# A helical minibinder against a BrnT family toxin

A tyrosine on one strand of the target, offering both a ring to pack against and a hydroxyl for hydrogen bonding, was the most distinctive residue of the site. Nearby lay two arginines, several aliphatic side chains and a histidine-bearing helix. The target was a BrnT family toxin from Candidatus Roizmanbacteria, possibly one domain of it, and the binder was an 80-residue protein with three helices.

Target sequence: MKRLIWDDINREHIKKHGVRVKEVNEAYLNKKLVSLSYLRRIKILGTTNKGRLLAIIISQNYCVVTARDMSRKERTKYYEKFKTD

Starting binder: SEIMEKLEKKLVKLVKKNYGKLKKKLKKISKKKFDHMFDIALAEAEYLYEKKKGKKPEDEIIDEAAEKAMDMLEDMISAQ

Computed backbone of the complex, before any changes:
């Protein structure tokens, strides 16, 4: 599994959503849903080790674009997938 | 999507409009780094749009989201 690419720009940006690099890396390793997003970005829905539900947007090169708490619609989709598995 | 194309187009227009004040800083920033910052700003615009869709006229939400994304992009450029 490839590692997420971090730089000063994306580390600083995710602070606006109250999200830490450690939490993003955990949710990435624990990811359950992966989908294609606008401009060929990848949306990842996963859970931190403490149970926080994150949506992570990355580039095709695994550079983090943003990370935030899941929206209600994303949580619904996440739980639907989890129940069928 | 149509909404994301509108948001991207408006953000590009705002960058062009503000180029004069950003020119010196942008010359010091690689295309790869700028594209990265632009992608971050565009993802924020999408997030802001999704939070408000259905609550106000759509063109108003798109304009607000693009303006906020431009503010964020300027902040990221200035921090370089």
């Amino acid at each position: 599994m490839k590692r997420l690419i971090w730089d000063d720009i994306n580390r600083e940006h995710i602070k606006k959503h109250g999200v830490r690099v450690k939490e993003v890396n955990e949710a990435y390793l624990n990811k359950k849903l992966v989908s294609l997003s606008y401009l060929r970005r990848i949306k990842i829905l996963g859970t931190t080790n403490k149970g926080r539900l994150l949506a992570i947007i990355i580039s095709q090169n695994y550079c983090v674009v943003t990370a935030r708490d899941m929206s209600r619609k994303e949580r619904t989709k996440y739980y639907e997938k989890f129940k069928t598995d | 999507s149509e909404i994301m194309e509108k948001l991207e187009k408006k953000l590009v227009k705002l960058v062009k409009k503000n180029y004069g004040k950003l020119k010196k800083k942008l010359k010091k920033i690689s295309k790869k780094k700028f594209d990265h910052m632009f992608d971050i700003a565009l993802a924020e615009a999408e997030y802001l749009y999704e939070k408000k869709k259905g609550k106000k006229p759509e063109d108003e939400i798109i304009d607000e989201a693009a303006e906020k994304a431009m503010d964020m992009l300027e902040d990221m450029i200035s921090a370089q």

Calculation, not experiment, lies behind every structure and every effect on binding described here. In each round, a script made replacements in the best design so far, and the variant was compared with that design. Replacements came in groups, so their individual effects could only be inferred.

## The target's arginines and the binder's central helix

Round 1 introduced M4Y and D39Y, and the predicted verdict was a large impairment of binding. In binder helix 1, Y4 packed against target Y38 as methionine had. In helix 2, however, D39 had formed a salt bridge with target R41, whereas the uncharged Y39 lay against target L39. Losing that charge pair may have hurt, and binder L42 also left target Y38.

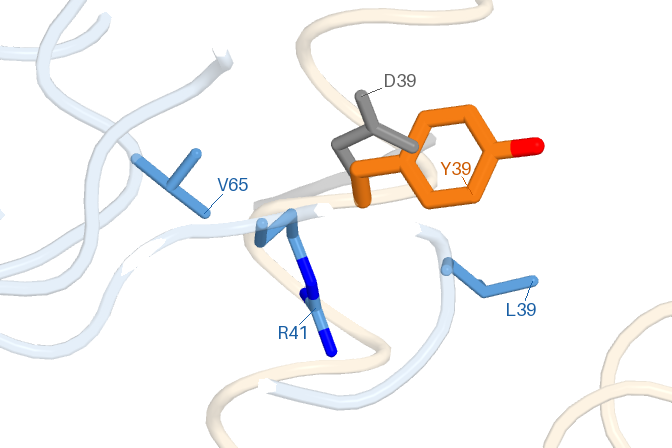
D39Y near target L39, R41 and V65, with the old side chain gray, the new one orange and target residues blue. The close-ups each come from a single predicted structure, whose polar contacts are dashed; some don't hold up in repeat predictions, and the text doesn't count them.

With M4F and I40L in round 2, the modelled complex seemed much more loosely bound. Binder I40, in helix 2, had packed against target H13 and V65. Leucine is equally hydrophobic but branches farther from the backbone, so it might have fitted differently. The variant could not be placed reliably, leaving its contacts unknown.

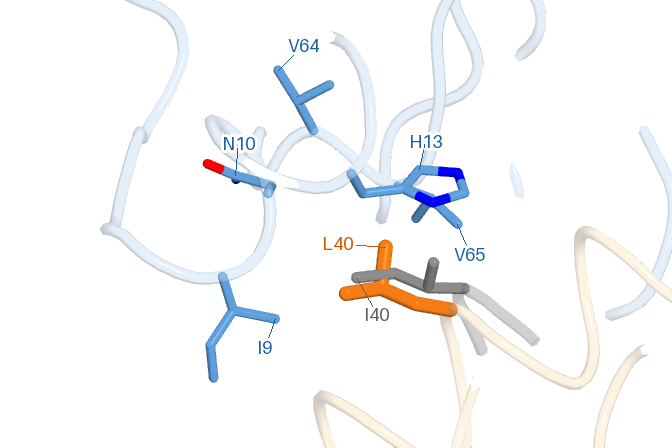
I40L beside target I9, H13 and V65.

E8W and Y47R, tried in round 3, shifted predicted binding sharply for the worse. Binder E8, in helix 1, had hydrogen-bonded to target Y38 and packed against Y38 and L39; tryptophan only grazed L39. In helix 2, R47 kept the tyrosine's packing on target H17 and R68, but set a positive charge beside an arginine, a plausible source of repulsion.

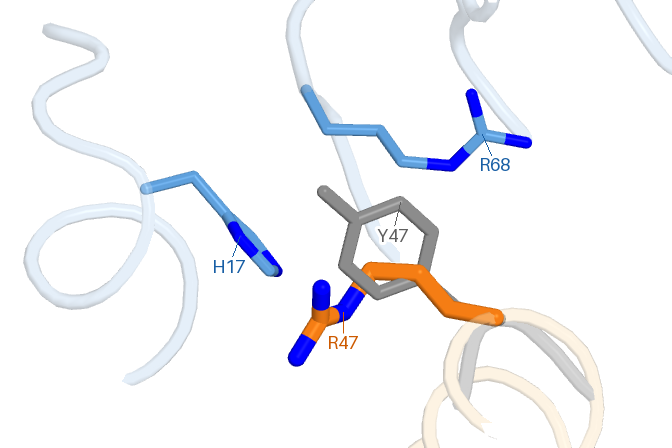
Y47R beside target H17 and R68.

In round 4, the expected effect of A43Q and Y47D on affinity was beneficial. Binder A43, in helix 2, had scarcely reached the target, while the longer glutamine packed against target I57 and V65. D47 gave up target H17 but formed a salt bridge with R68, and binder E44 gained a hydrogen bond to target H13. Better filling and complementary charge could both have helped. Both replacements were carried forward.

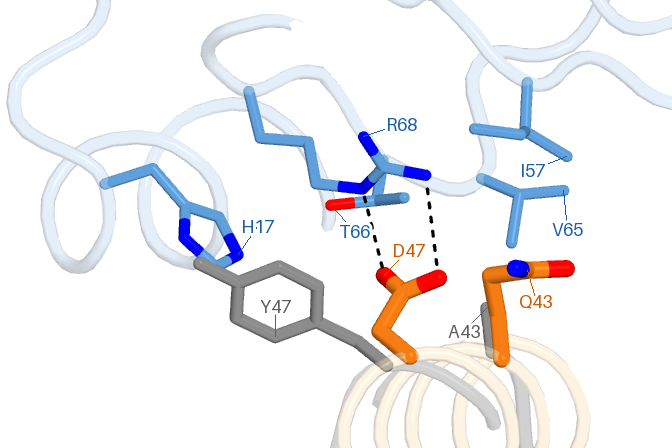
A43Q and Y47D among target I57, V65 and R68.

Round 5 combined E5K, I40Q and D47L, giving what was predicted to be a much worse binder. No dependable pose emerged. The replacements reversed a charge near target Y38, put a polar amide at the packing site on target H13 and V65, and removed the acid paired with target R68. Any of these could have been costly.

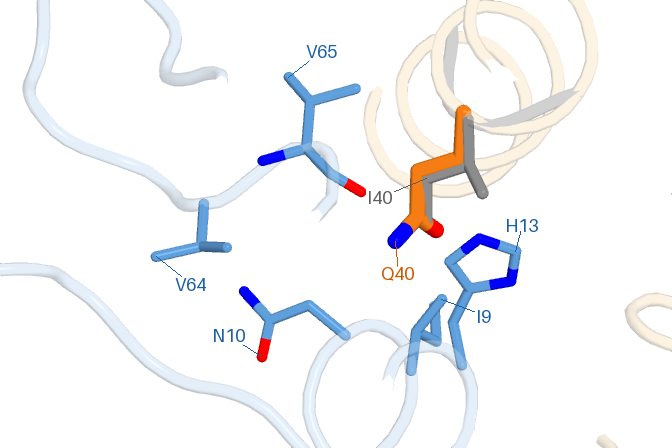
I40Q near target H13 and V65, superimposed on the earlier design's pose.

## The target's Y38 edge and the binder's flanking contacts

When E8F and L42M were introduced in round 6, the computed verdict was an improvement. F8 traded the glutamate's hydrogen bond to target Y38 for packing on target L39, a natural partner for a nonpolar ring. M42, in helix 2, packed against Y38 as leucine had. Binder E46 gained packing on Y38 and a salt bridge with target R41, although binder D39 lost its packing on that arginine. The benefit may thus have been partly indirect. Both replacements were kept.

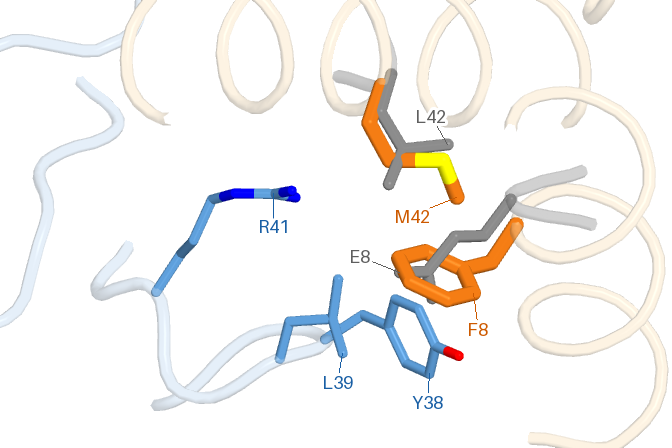
E8F and L42M around target Y38, L39 and R41.

With D39E and M76L in round 7, the predicted complex seemed more loosely bound. E39 preserved the salt bridge to target R41 and added packing on R41 and V65. Position 76, in binder helix 3, only brushed target I9 before and after. Binder M42 lost contact with target Y38, while binder E5 gained a backbone hydrogen bond to it. These contacts did not clearly explain the decline.

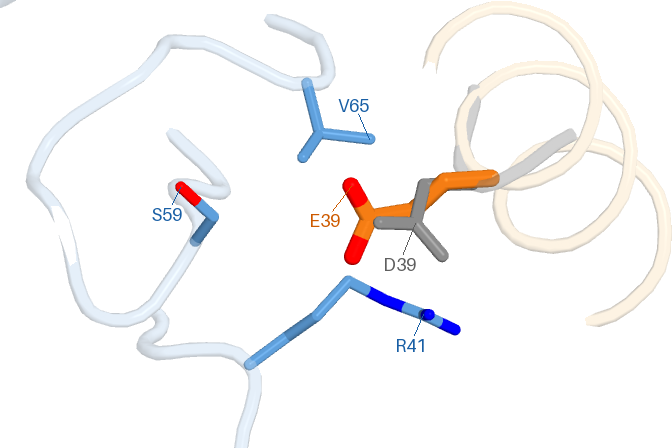
D39E near target R41, S59 and V65.

I40Y and E46Y, placed in the best design so far in round 8, shifted predicted binding very unfavorably. The model found no trustworthy arrangement. A tyrosine might have fitted poorly against target H13 and V65, and the other could not replace the negative charge that binder E46 had offered target R41.

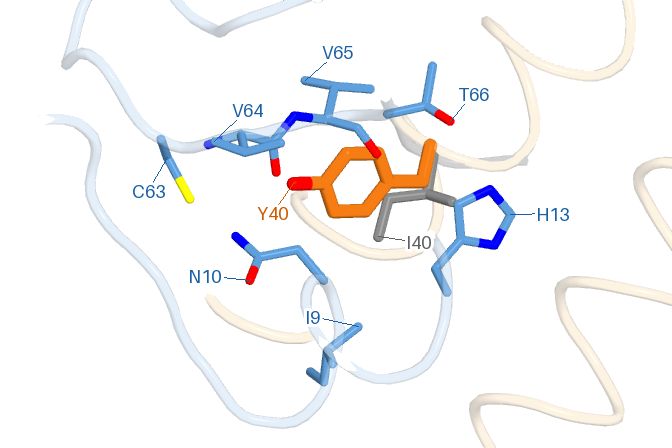
I40Y near target H13 and V65, overlaid on the earlier design's pose.

The expected effect of round 9's E5S, H36R and M72R was strongly detrimental. Binder H36, in helix 2, had hydrogen-bonded to target D7 while packing against I9 and C63. Arginine made a salt bridge with D7 but lost that packing. S5, like E5, hardly met target Y38, and R72 in helix 3 added contact with the like-charged target K16. Binder F8 and M42 also lost packing on target L39 and Y38, respectively. The new salt bridge apparently could not offset these changes.

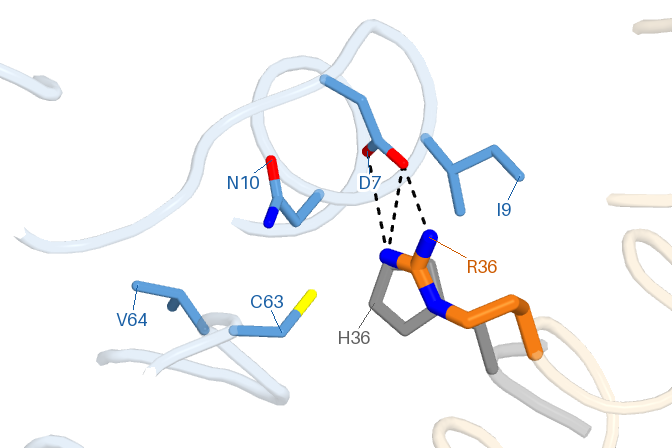
H36R beside target D7, I9 and C63.

Round 10 brought E5D, L48I and K53A, and the variant was predicted to be a better binder. Where E5 had only skimmed target Y38, the shorter D5 made hydrogen bonds to it, one involving backbone, and binder M4 gained a backbone hydrogen bond there too. K53A, in a binder loop, removed a positive charge near target K73, perhaps easing repulsion. Neither residue at position 48 in helix 2 held a steady target contact. Although binder E44 lost its hydrogen bonds to target H13 and T66, all three replacements went forward.

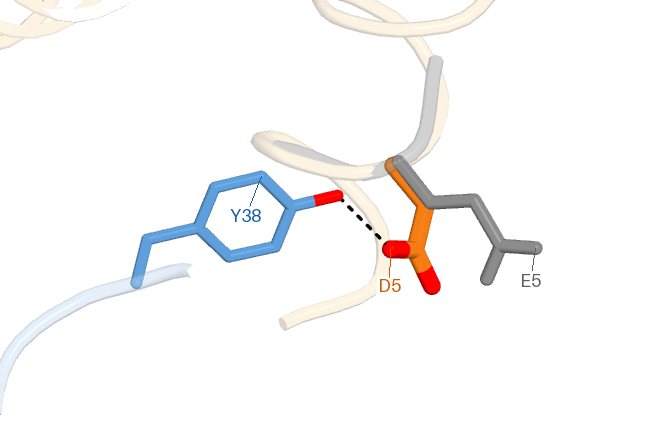
E5D beside target Y38.

## The face of binder helix 2

For F8W, Q43Y and E44Q in round 11, the predicted verdict was severe impairment. Binder F8 had by then packed against both target Y38 and L39; W8 retained only Y38. Y43 hydrogen-bonded to target S37 and the Y38 backbone, but lost the glutamine's hydrogen bond to target R41 and its packing on V65. Position 44 remained marginal. Binder E46 lost both Y38 and R41, suggesting that the larger rings had disturbed neighboring contacts.

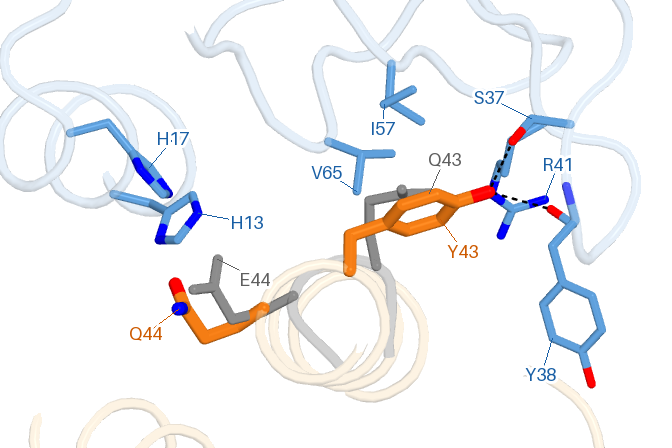
Q43Y and E44Q with target H13, H17, S37, Y38 and R41.

With I40L and E50R in round 12, the computed complex seemed far looser and had no credible pose. Binder E50 had lain at the fringe of target K73, where arginine would bring like charges together. The recurrence of I40L also cast suspicion on changing the shape that met target H13 and V65.

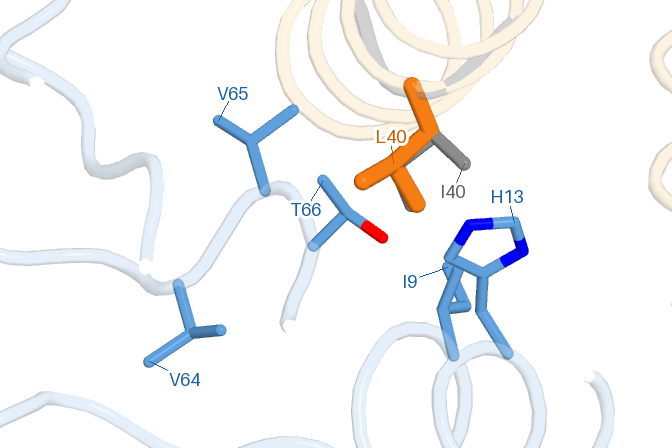
I40L near target H13 and V65, set onto the earlier design's pose.

H36S, E44K and Q80L, in round 13, moved predicted binding steeply downward. The variant's placement was too uncertain to read. Binder E44 and the terminal Q80 had made only glancing contacts, so a reasonable suspect was serine, which lacked the histidine's reach toward target D7, I9 and C63.

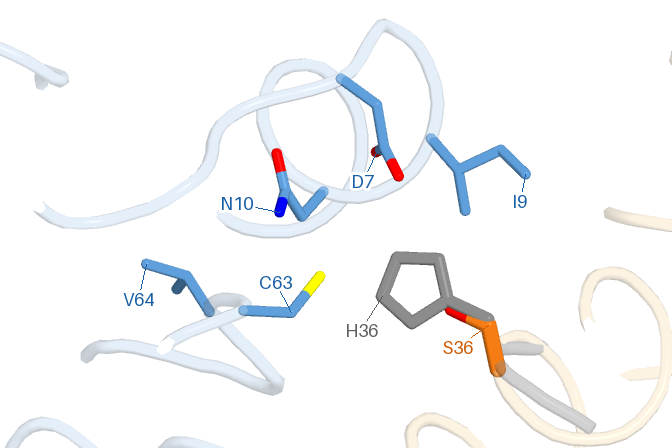
H36S near target D7, I9 and C63, superimposed on the earlier design's pose.

In round 14, the expected effect of M42L, Q43A and E46G was detrimental. L42 still packed against target Y38, but A43 touched only target T66, giving up R41, I57 and V65. G46 lost both Y38 and the R41 salt bridge, and glycine also tends to destabilize helices. Binder M4, D5 and F8 each lost an interaction with Y38, suggesting that the two helices supported each other's contacts.

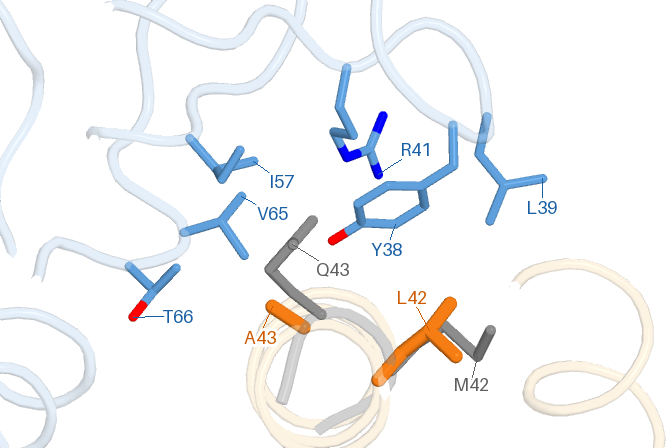
M42L and Q43A with target Y38, R41, I57 and V65.

Round 15 paired I40N with Q43E, yielding a much poorer binder by prediction. Its binding mode could not be established. Asparagine offered less hydrophobic surface to target H13 and V65, while glutamate could have placed a charge against nonpolar target I57 and V65.

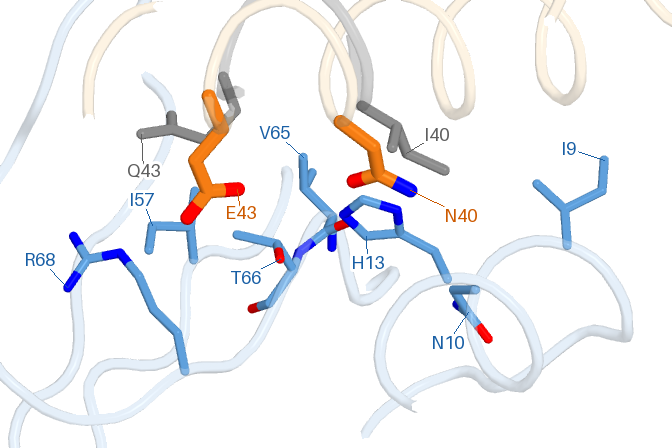
I40N and Q43E near target H13, I57 and V65, overlaid on the earlier design's pose.

When I40E and E46V were introduced in round 16, the computed verdict was a major impairment. Again, no reliable pose was available. The pair plausibly mismatched both sites, putting an acid at the packing position on target V65 and taking one away from target R41.

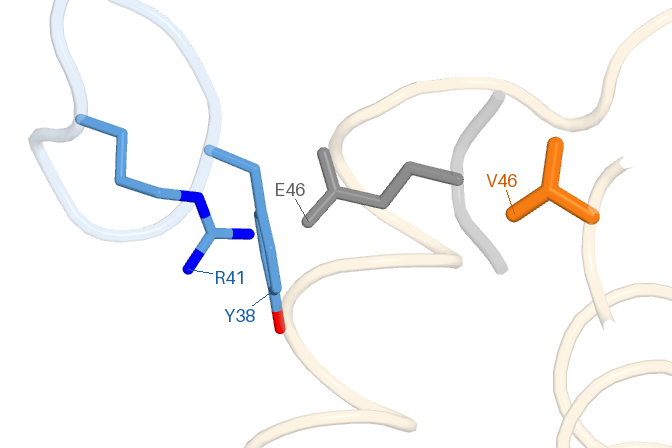
E46V near target Y38 and R41, set onto the earlier design's pose.

With H36K, M42Y and E44T in round 17, the modelled complex seemed much less tightly bound. K36, like arginine earlier, formed a salt bridge with target D7 but abandoned I9 and C63. Y42 extended its packing from target Y38 to L39 and R41, and T44 stayed peripheral. Binder Q43 lost target V65, and binder M4 and E46 each lost an interaction with Y38. The added contacts seemingly came at the expense of established ones.

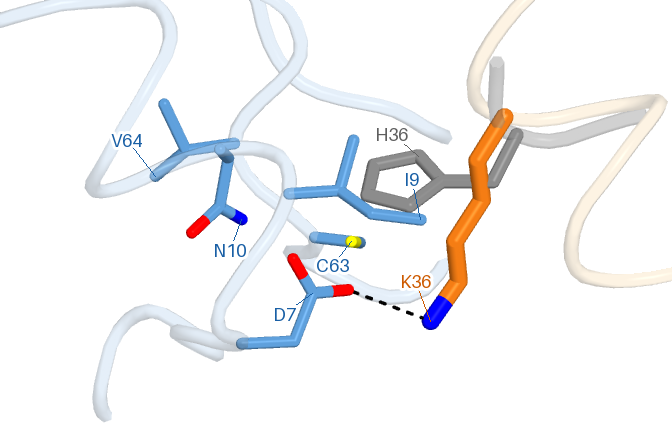
H36K beside target D7, I9 and C63.

## The start of binder helix 1

M4A, D5E and I40L, tested in round 18, shifted predicted binding heavily for the worse. They shortened one binder side chain that had met target Y38, lengthened another, and again reshaped position 40. Without a convincing pose, these effects could not be separated.

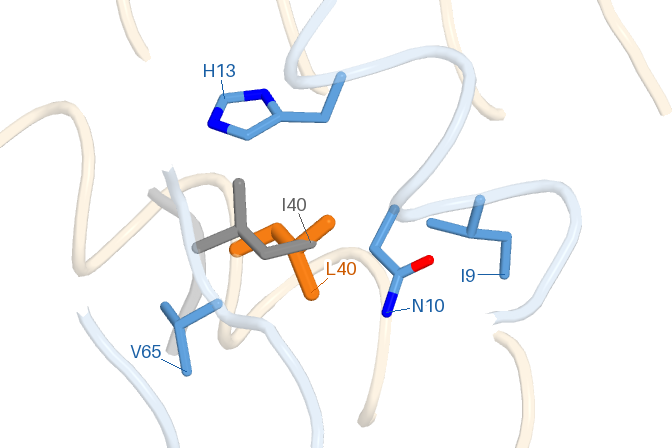
I40L beside target I9, N10, H13 and V65.

In round 19, the expected effect of S1I and D5K was markedly detrimental. The binder's first residue only grazed target Y38 in either form. K5 kept no steady contact, binder M4 lost its backbone hydrogen bond to Y38, and binder F8 left both Y38 and target L39. This suggested that the short aspartate had helped seat helix 1.

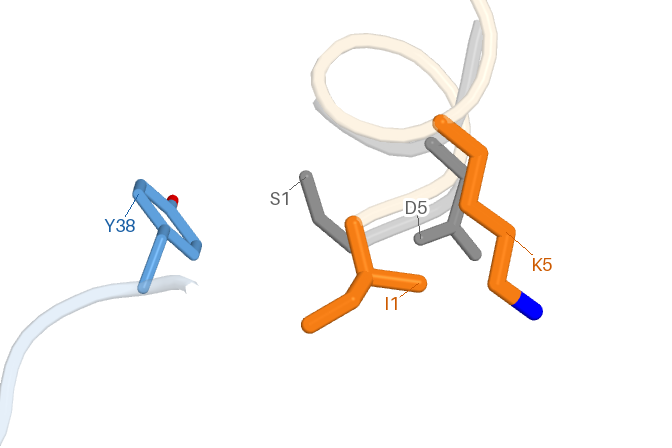
S1I and D5K near target Y38.

## The interface as a whole

The best design overall came from round 10 and carried E5D, E8F, L42M, A43Q, Y47D, L48I and K53A. It was predicted to bind far better than the starting design, with a confidently modelled interface.

Final binder: SEIMDKLFKKLVKLVKKNYGKLKKKLKKISKKKFDHMFDIAMQEAEDIYEKKAGKKPEDEIIDEAAEKAMDMLEDMISAQ

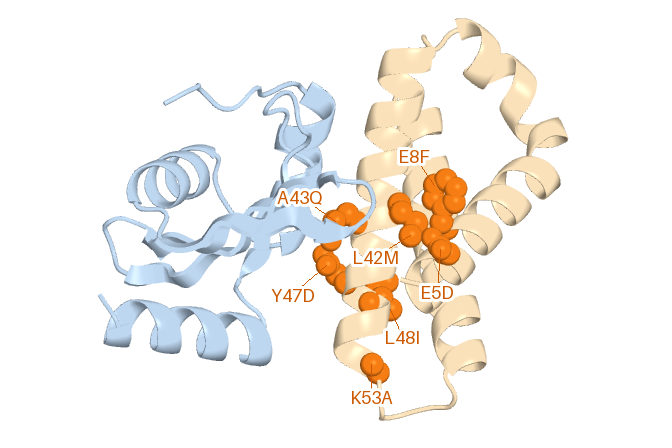
The final complex, with the target pale blue, the binder pale orange and side chains that differ from the start as orange spheres.

The predictions favored surrounding target Y38 with nonpolar packing from binder M4, F8 and M42, together with hydrogen bonding from a short acid at position 5. They also favored acids facing the target's arginines, with D39 and E46 at R41 and D47 at R68. Glutamine suited position 43, combining a hydrogen bond to target R41 with packing on I57 and V65.

Binder I40 and H36 appeared best left in place. Every variant that replaced I40 lacked a reliable pose, even with leucine, although none changed that position alone. Histidine at 36 served target D7, I9 and C63 together, while binder K33 and M37 added packing on I9 and binder M72 met target H13.

On these predictions, a designer should avoid positive charges facing target R68 or K73, lysine at binder position 5, tryptophan at 8, and trading the packing of H36 for a salt bridge alone.